# Exploring the interface between a nanobody and FliT

The target is the flagellar protein FliT from Pseudomonadota.

Target sequence: MEQWTQDEAIAFECARECITDLMGIQSGLLCEEENKPNPDQASIDKYKAELSRLVRERTALTVTNQTEIARVRSEYGAMVRAWRASHKAMVQ

Starting nanobody, numbered sequentially along the chain: ELQLVESGGGLVQAGGSLTVSCAASGFRFRPELMGWSRQAPGKERELVAYINPFGITKYEDTVKGRFTISRDNAKNTLYLQMNSLKPEDTAMYYCARSDGSELEFEYWGQGTQVTVSG

Folding the sequences together gives this model.
Amino acid sequence: MEQWTQDEAIAFECARECITDLMGIQSGLLCEEENKPNPDQASIDKYKAELSRLVRERTALTVTNQTEIARVRSEYGAMVRAWRASHKAMVQ
Amino acid sequence: ELQLVESGGGLVQAGGSLTVSCAASGFRFRPELMGWSRQAPGKERELVAYINPFGITKYEDTVKGRFTISRDNAKNTLYLQMNSLKPEDTAMYYCARSDGSELEFEYWGQGTQVTVSG
């Protein structure tokens, strides 16, 4: 079939959401570093490079590539969960 | 098959330094929240430090400033550099992996013994 099931569309949107969440994390890290009295330029460059990479990855993701969607959900989902777990105790 | 293999333990004088390592295999290391725990004789296992996939670290208060957790994603290896060691740091040290959504850790290795004399 040329049309996507509801499950495949949901999986695709979940993968894009994981990438978007990582982009948010990287933007926050970038913002925090840029607002320091003595920002570290190497860290800033690293965060910007990762943001650019994530934008390209999100743009390249297609609903047709369910193997890549599963990889993104598994790997990036784990990274997002690890971020949230490690920041739970630090939130005001 | 998931494996966490701790190494680098030994006998060290109080005030000394030691680095323990954990070799990971059987899962994707890079996205995982990883940690070190320790268990002294007759005590419950306690979390010592953890590091998330972004390099953000947290330490138990009694080791803060003395211990440094780090990871090498290219080598799938977790490290704990222990400085200014005290006799109360004597314990079996365990490498652990979290599921990323909670600070609950899974242990798969035998641990590595650190004994601080003095």

All the structures and binding outcomes here are computed predictions, not laboratory measurements.

## 1. S101D

Nanobody S101, in the CDR3 loop, has no lasting contact with FliT. With aspartate in its place, the mutant is expected to be about as strong a binder as the starting design, which remains the current lead.

D101 only grazes target A85. Elsewhere, nanobody R30 gains a salt bridge to target E75, with no clear net benefit.

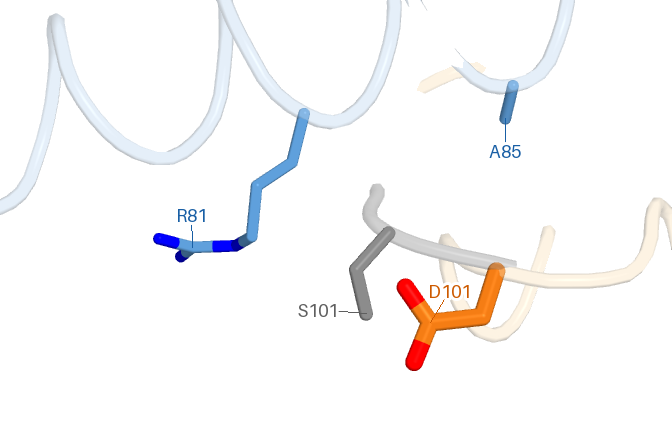
S101D, with the old side chain in gray, the new one in orange and target R81 and A85 in blue. These views use one predicted model apiece and draw its polar contacts as dashes; the description keeps to bonds found in a majority of the models.

## 2. P31G + Y50F

In the nanobody's CDR1, P31 rests against target E75 and A78, while Y50 in CDR2 lies against target S86. Replacing them with glycine and phenylalanine is expected to give a comparable binder, so the lead is unchanged.

G31 merely brushes target A78, M79 and A82, and F50 covers target S86 and A89. Nanobody R30 pairs with target E75, and nanobody K58 hydrogen-bonds to the backbone of A89. These gains may offset the lost proline packing.

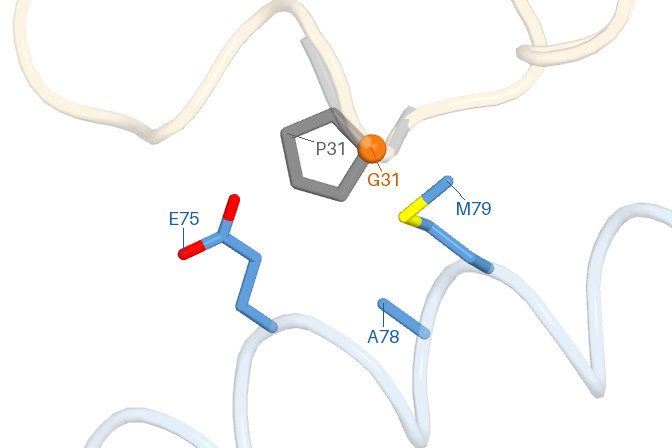
P31G beside target E75, A78 and M79.

## 3. P31W

Tryptophan takes the place of nanobody P31, next to target E75 and A78. This mutant is expected to be a weaker binder than the current lead and is set aside.

No reliable bound arrangement emerges. One possibility is that the indole ring needs more room than the target helix leaves.

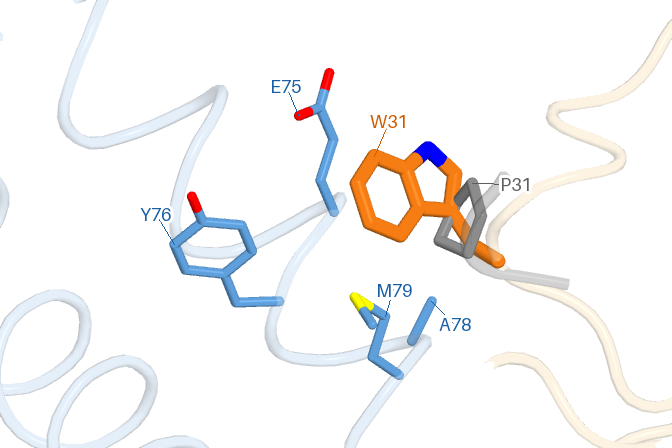
P31W with target E75, Y76, A78 and M79.

## 4. L33F

L33 in CDR1 sits against target A82 and S86, and here it becomes phenylalanine. The result is expected to be a much weaker binder, and leucine stays.

The new contacts are uncertain. Alanine and serine are small, so the leucine probably lies close to the helix backbone, where a rigid aromatic ring would be hard to fit.

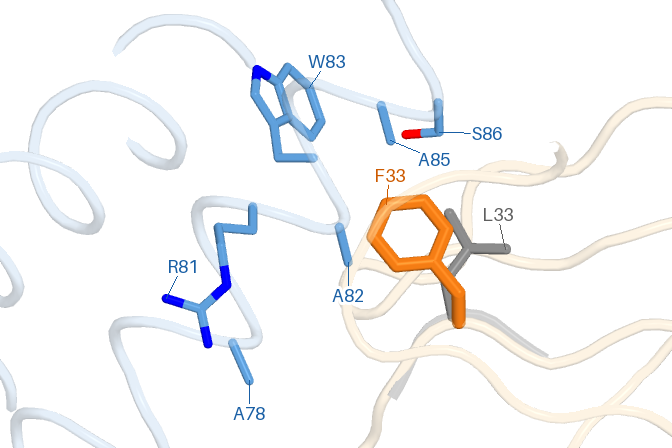
L33F laid onto the lead's pose, with target A78, R81, A82, W83, A85 and S86.

## 5. D99A + S101E

Both replacements fall in CDR3, where neither D99 nor S101 touches FliT consistently. The mutant is expected to be a stronger binder and becomes the current lead.

E101 lies along target R81 and forms a salt bridge with target R84, while A99 has no stable partner. Glutamate is one carbon longer than the aspartate of mutant 1, which may let it reach the positive charge. Removing D99 could also matter, so the credit belongs to the pair.

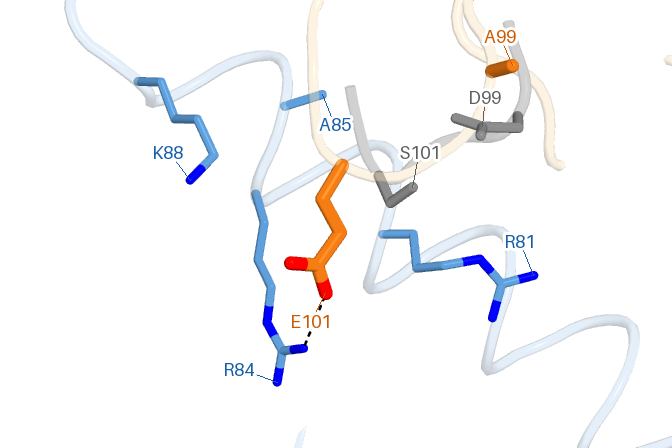
D99A + S101E near target R81, R84, A85 and K88.

## 6. F54I

F54 in CDR2 nestles among target L22, I25, L29, M79 and W83. With isoleucine there, the nanobody is expected to be a far weaker binder, so the lead keeps phenylalanine.

The mutant cannot be placed on FliT with confidence. Hydrophobicity alone seems insufficient: a shorter, branched side chain probably cannot span this patch as a flat ring does.

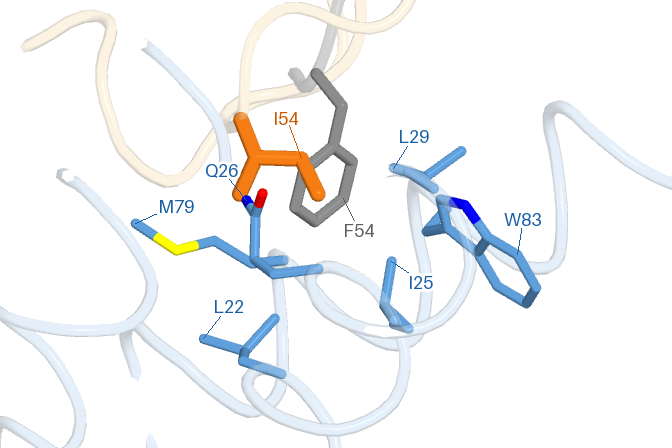
F54I among target L22, I25, Q26, L29, M79 and W83.

## 7. L103Y

This replacement puts tyrosine at L103, a CDR3 residue touching target A85. A much weaker binder is expected, and the mutant is dropped.

There is no trustworthy model of its contacts. Tyrosine adds both bulk and a polar hydroxyl, and either could be awkward against a small, nonpolar alanine.

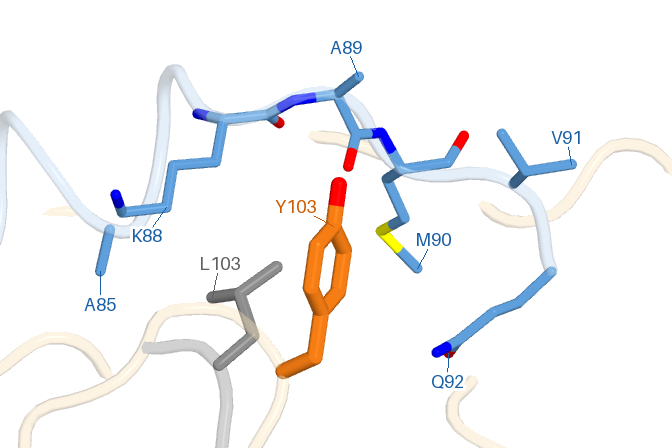
L103Y laid onto the lead's pose, with target A85, K88, A89, M90, V91 and Q92.

## 8. P31V

In the current lead, nanobody P31 contacts target A78. The valine mutant is expected to be a stronger binder and takes over as the lead.

V31 fits against target E75, A78 and M79, and nanobody R28 gains packing against E75. Valine plausibly offers a nonpolar surface that glycine lacks, without the bulk of tryptophan.

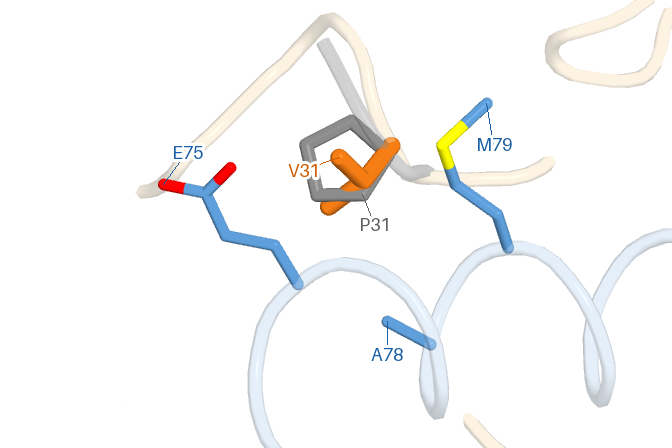
P31V beside target E75, A78 and M79.

## 9. R28T + E32Y

Within CDR1, R28 leans on target E75, and E32 has no persistent contact. With threonine and tyrosine in their places, the design is expected to be a stronger binder, and both replacements are carried forward.

T28 still touches E75, and Y32 settles against target A78. The backbone of nanobody A99 gains a hydrogen bond to target R81, though nanobody F54 loses touch with target L29. Added aromatic packing may help, but neither replacement is tested alone.

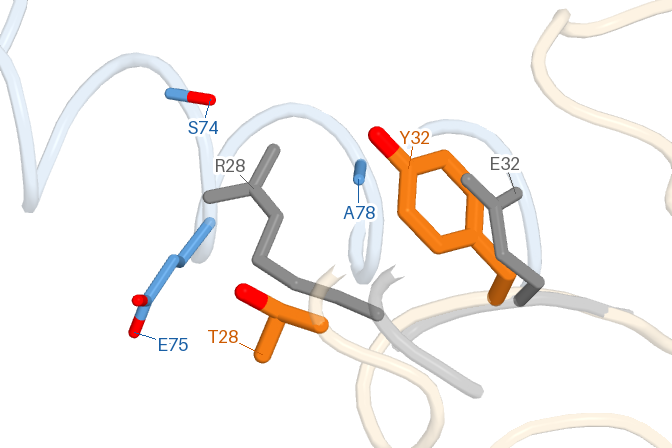
R28T + E32Y with target S74, E75 and A78.

## 10. N52Q + E101W

N52 in CDR2 touches and hydrogen-bonds to target S86. Nanobody E101 lies against target R81 and R84, forming a salt bridge with the latter. Changing them to glutamine and tryptophan is expected to make a far weaker binder, and the lead stands.

The bound arrangement is unclear. Tryptophan cannot keep the salt bridge, and glutamine may be too long for the hydrogen bond, so either could be responsible.

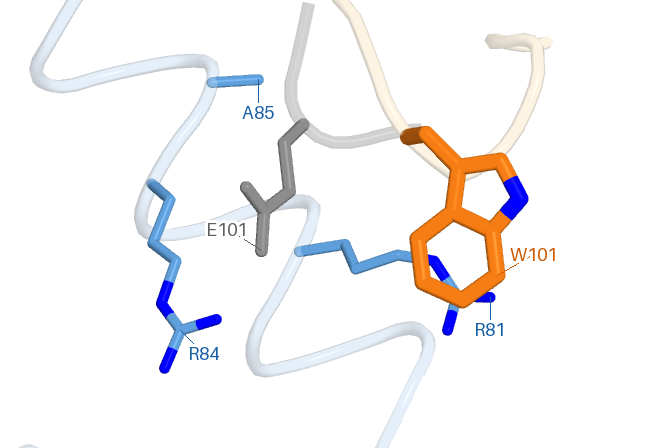
E101W laid onto the lead's pose, with target R81, R84 and A85.

## 11. T28R + L103F

Nanobody T28, against target E75, returns to arginine, while L103, which now just skims target A85 and A89, becomes phenylalanine. This mutant is expected to be a much weaker binder and is not kept.

Its contacts cannot be read reliably. Earlier leads accommodate R28, and L103Y also fares badly, so suspicion falls on the ring at 103, although the arginine may contribute.

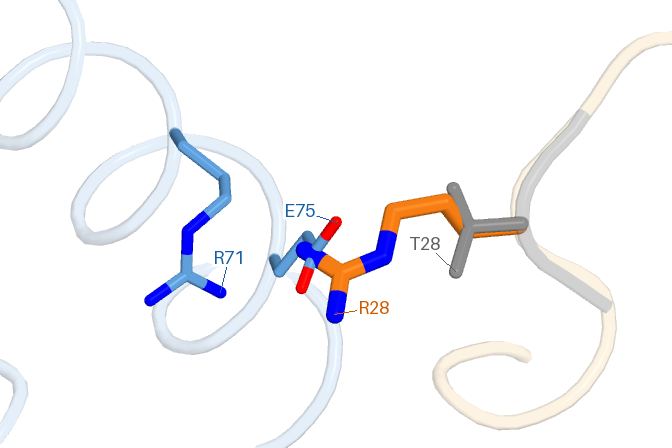
T28R laid onto the lead's pose, with target R71 and E75.

## 12. R30Q + Y50P

R30 in CDR1 forms a salt bridge with target E75, close to the similarly charged target R71. Nanobody Y50 covers target S86 and A89 and hydrogen-bonds to the S86 backbone. The double mutant is expected to be a far weaker binder, leaving the lead in place.

Q30 hardly reaches E75, and P50 contacts target M90 instead. In CDR3, A99 loses its hydrogen bond to target R81, and E101 its packing against target R81 and R84. Nanobody F54 and L103 pick up target L29 and A89, respectively. The missing charge, the missing ring and proline's backbone constraint could all play a part.

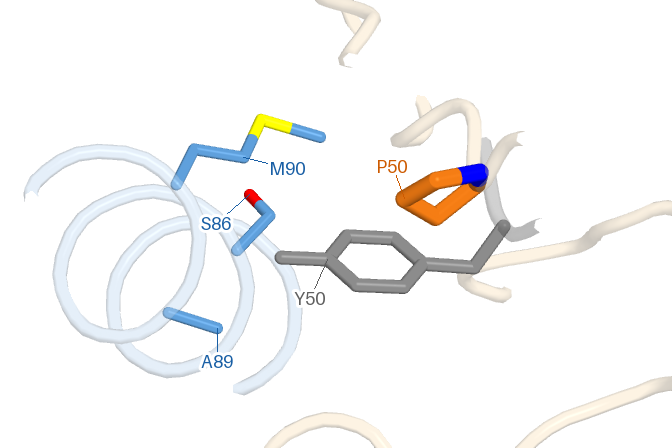
Y50P beside target S86, A89 and M90.

## 13. R30L + E101D

Nanobody R30 and E101 form salt bridges with target E75 and R84, respectively. With leucine and aspartate at these positions, a much weaker binder is expected, so neither is adopted.

No dependable picture of the complex results. Leucine removes one charge and aspartate shortens the reach of the other, which may compromise both bridges.

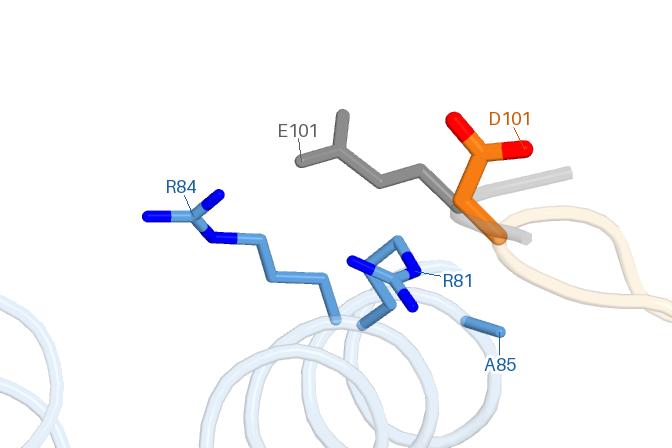
E101D near target R81, R84 and A85.

## 14. V31F

Phenylalanine replaces nanobody V31, which sits against target E75, A78 and M79. The mutant is expected to be a weaker binder, and valine stays.

F31 keeps E75 and M79 but trades A78 for target Y76. Nanobody R30 loses its salt bridge to E75 along with its proximity to target R71, and nanobody L33 leaves target S86. In return, nanobody T28 hydrogen-bonds to E75, and L103 meets target A85. The ring seems to fit only by rearranging its neighbors' contacts.

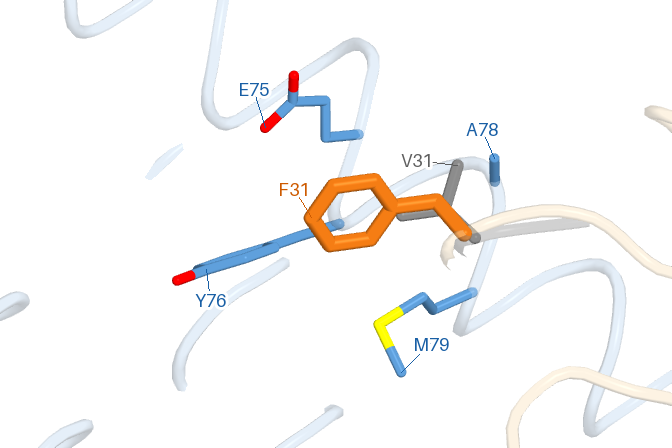
V31F with target E75, Y76, A78 and M79.

## 15. T28S + N52R

Nanobody T28 touches target E75, and N52 hydrogen-bonds to target S86. Swapping in serine and arginine is expected to yield a far weaker binder, and the lead carries on.

The model offers no convincing placement. A long, charged arginine in asparagine's spot looks more disruptive than the loss of threonine's methyl group, but this pair cannot separate the two.

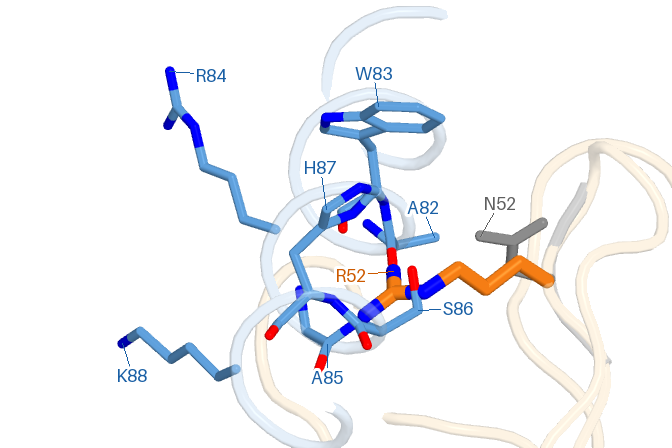
N52R laid onto the lead's pose, with target residues A82 through K88.

## 16. N52D

Aspartate replaces nanobody N52, the hydrogen-bond partner of target S86, adding a negative charge in nearly the same shape. This mutant is expected to be a weaker binder and is left behind.

D52 keeps both the packing and the hydrogen bond, and nanobody F54 regains target L29, so the contacts do not explain the decline. Partly burying a charge may carry a cost.

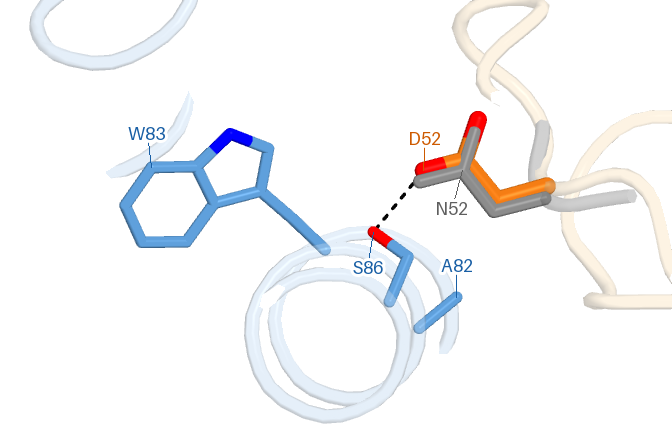
N52D beside target A82, W83 and S86.

## 17. R30L

Here leucine alone replaces nanobody R30, which pairs with target E75 near target R71. The outcome is expected to be a much weaker binder, so arginine is retained.

L30 finds no lasting partner, although nanobody F54 picks up target L29. The salt bridge apparently outweighs any repulsion from R71. Its loss could also account for much of the decline in mutants 12 and 13.

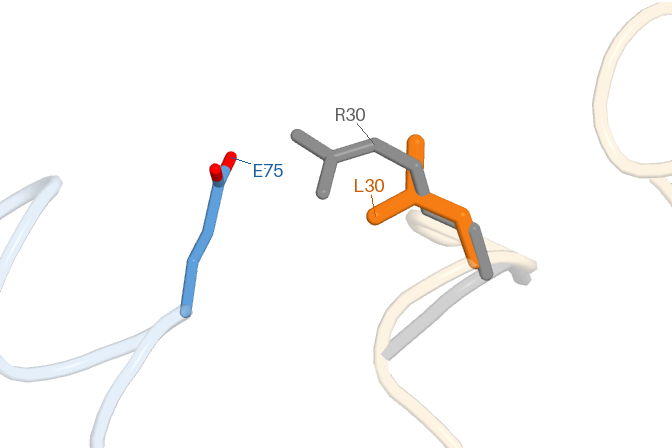
R30L with target E75.

## 18. V31I

Isoleucine adds a single carbon to nanobody V31, which contacts target E75, A78 and M79. The mutant is expected to be a far weaker binder, and the lead holds.

I31 touches the same residues. Nanobody Y32 and P53 lose target A78 and M79, respectively, while nanobody L33 gains target A85, L47 gains target M90, and Y50 hydrogen-bonds to the backbone of target K88. This suggests a shifted fit, but the contacts do not explain why the penalty exceeds that of the larger phenylalanine.

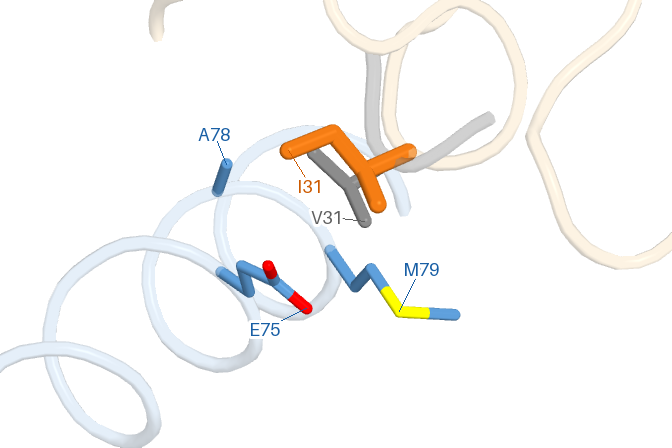
V31I beside target E75, A78 and M79.

## What FliT wants from a binder

The best design is mutant 9, which carries R28T + P31V + E32Y + D99A + S101E. It is expected to be a much stronger binder than the starting nanobody, and its interface is modelled with confidence.

Final sequence: ELQLVESGGGLVQAGGSLTVSCAASGFTFRVYLMGWSRQAPGKERELVAYINPFGITKYEDTVKGRFTISRDNAKNTLYLQMNSLKPEDTAMYYCARSAGEELEFEYWGQGTQVTVSG

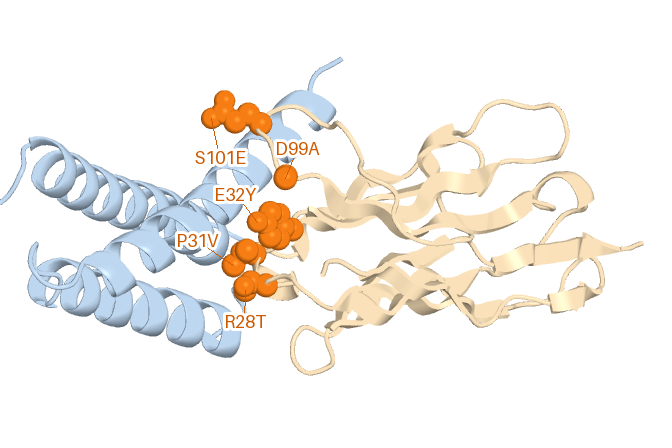
The final complex, with FliT in pale blue, the nanobody in pale orange and side chains that differ from the start as orange spheres.

In CDR1, the predictions favor arginine at 30 to pair with target E75, valine at 31 against target E75, A78 and M79, and leucine at 33 against target S86. Threonine at 28 and tyrosine at 32 are favored as a pair.

In CDR2, they favor phenylalanine at 54 on the hydrophobic patch of target L22, I25, M79 and W83, and a neutral asparagine at 52 to hydrogen-bond with target S86. An aromatic ring appears to suit position 50. In CDR3, they favor glutamate at 101, reaching target R84, together with alanine at 99. Nanobody P53, I56 and E102 also contact FliT, the last through a salt bridge to target K88, but no mutant tests them.

The predictions argue against anything larger than valine at nanobody position 31, aromatic rings at 33 or 103, a charge at 52, and giving up R30 or F54. Proline at 50 is suspect too, though it appears only alongside R30Q. Overall, they favor closely sized side chains along FliT's helical face, with opposite charges that can reach target E75 and R84.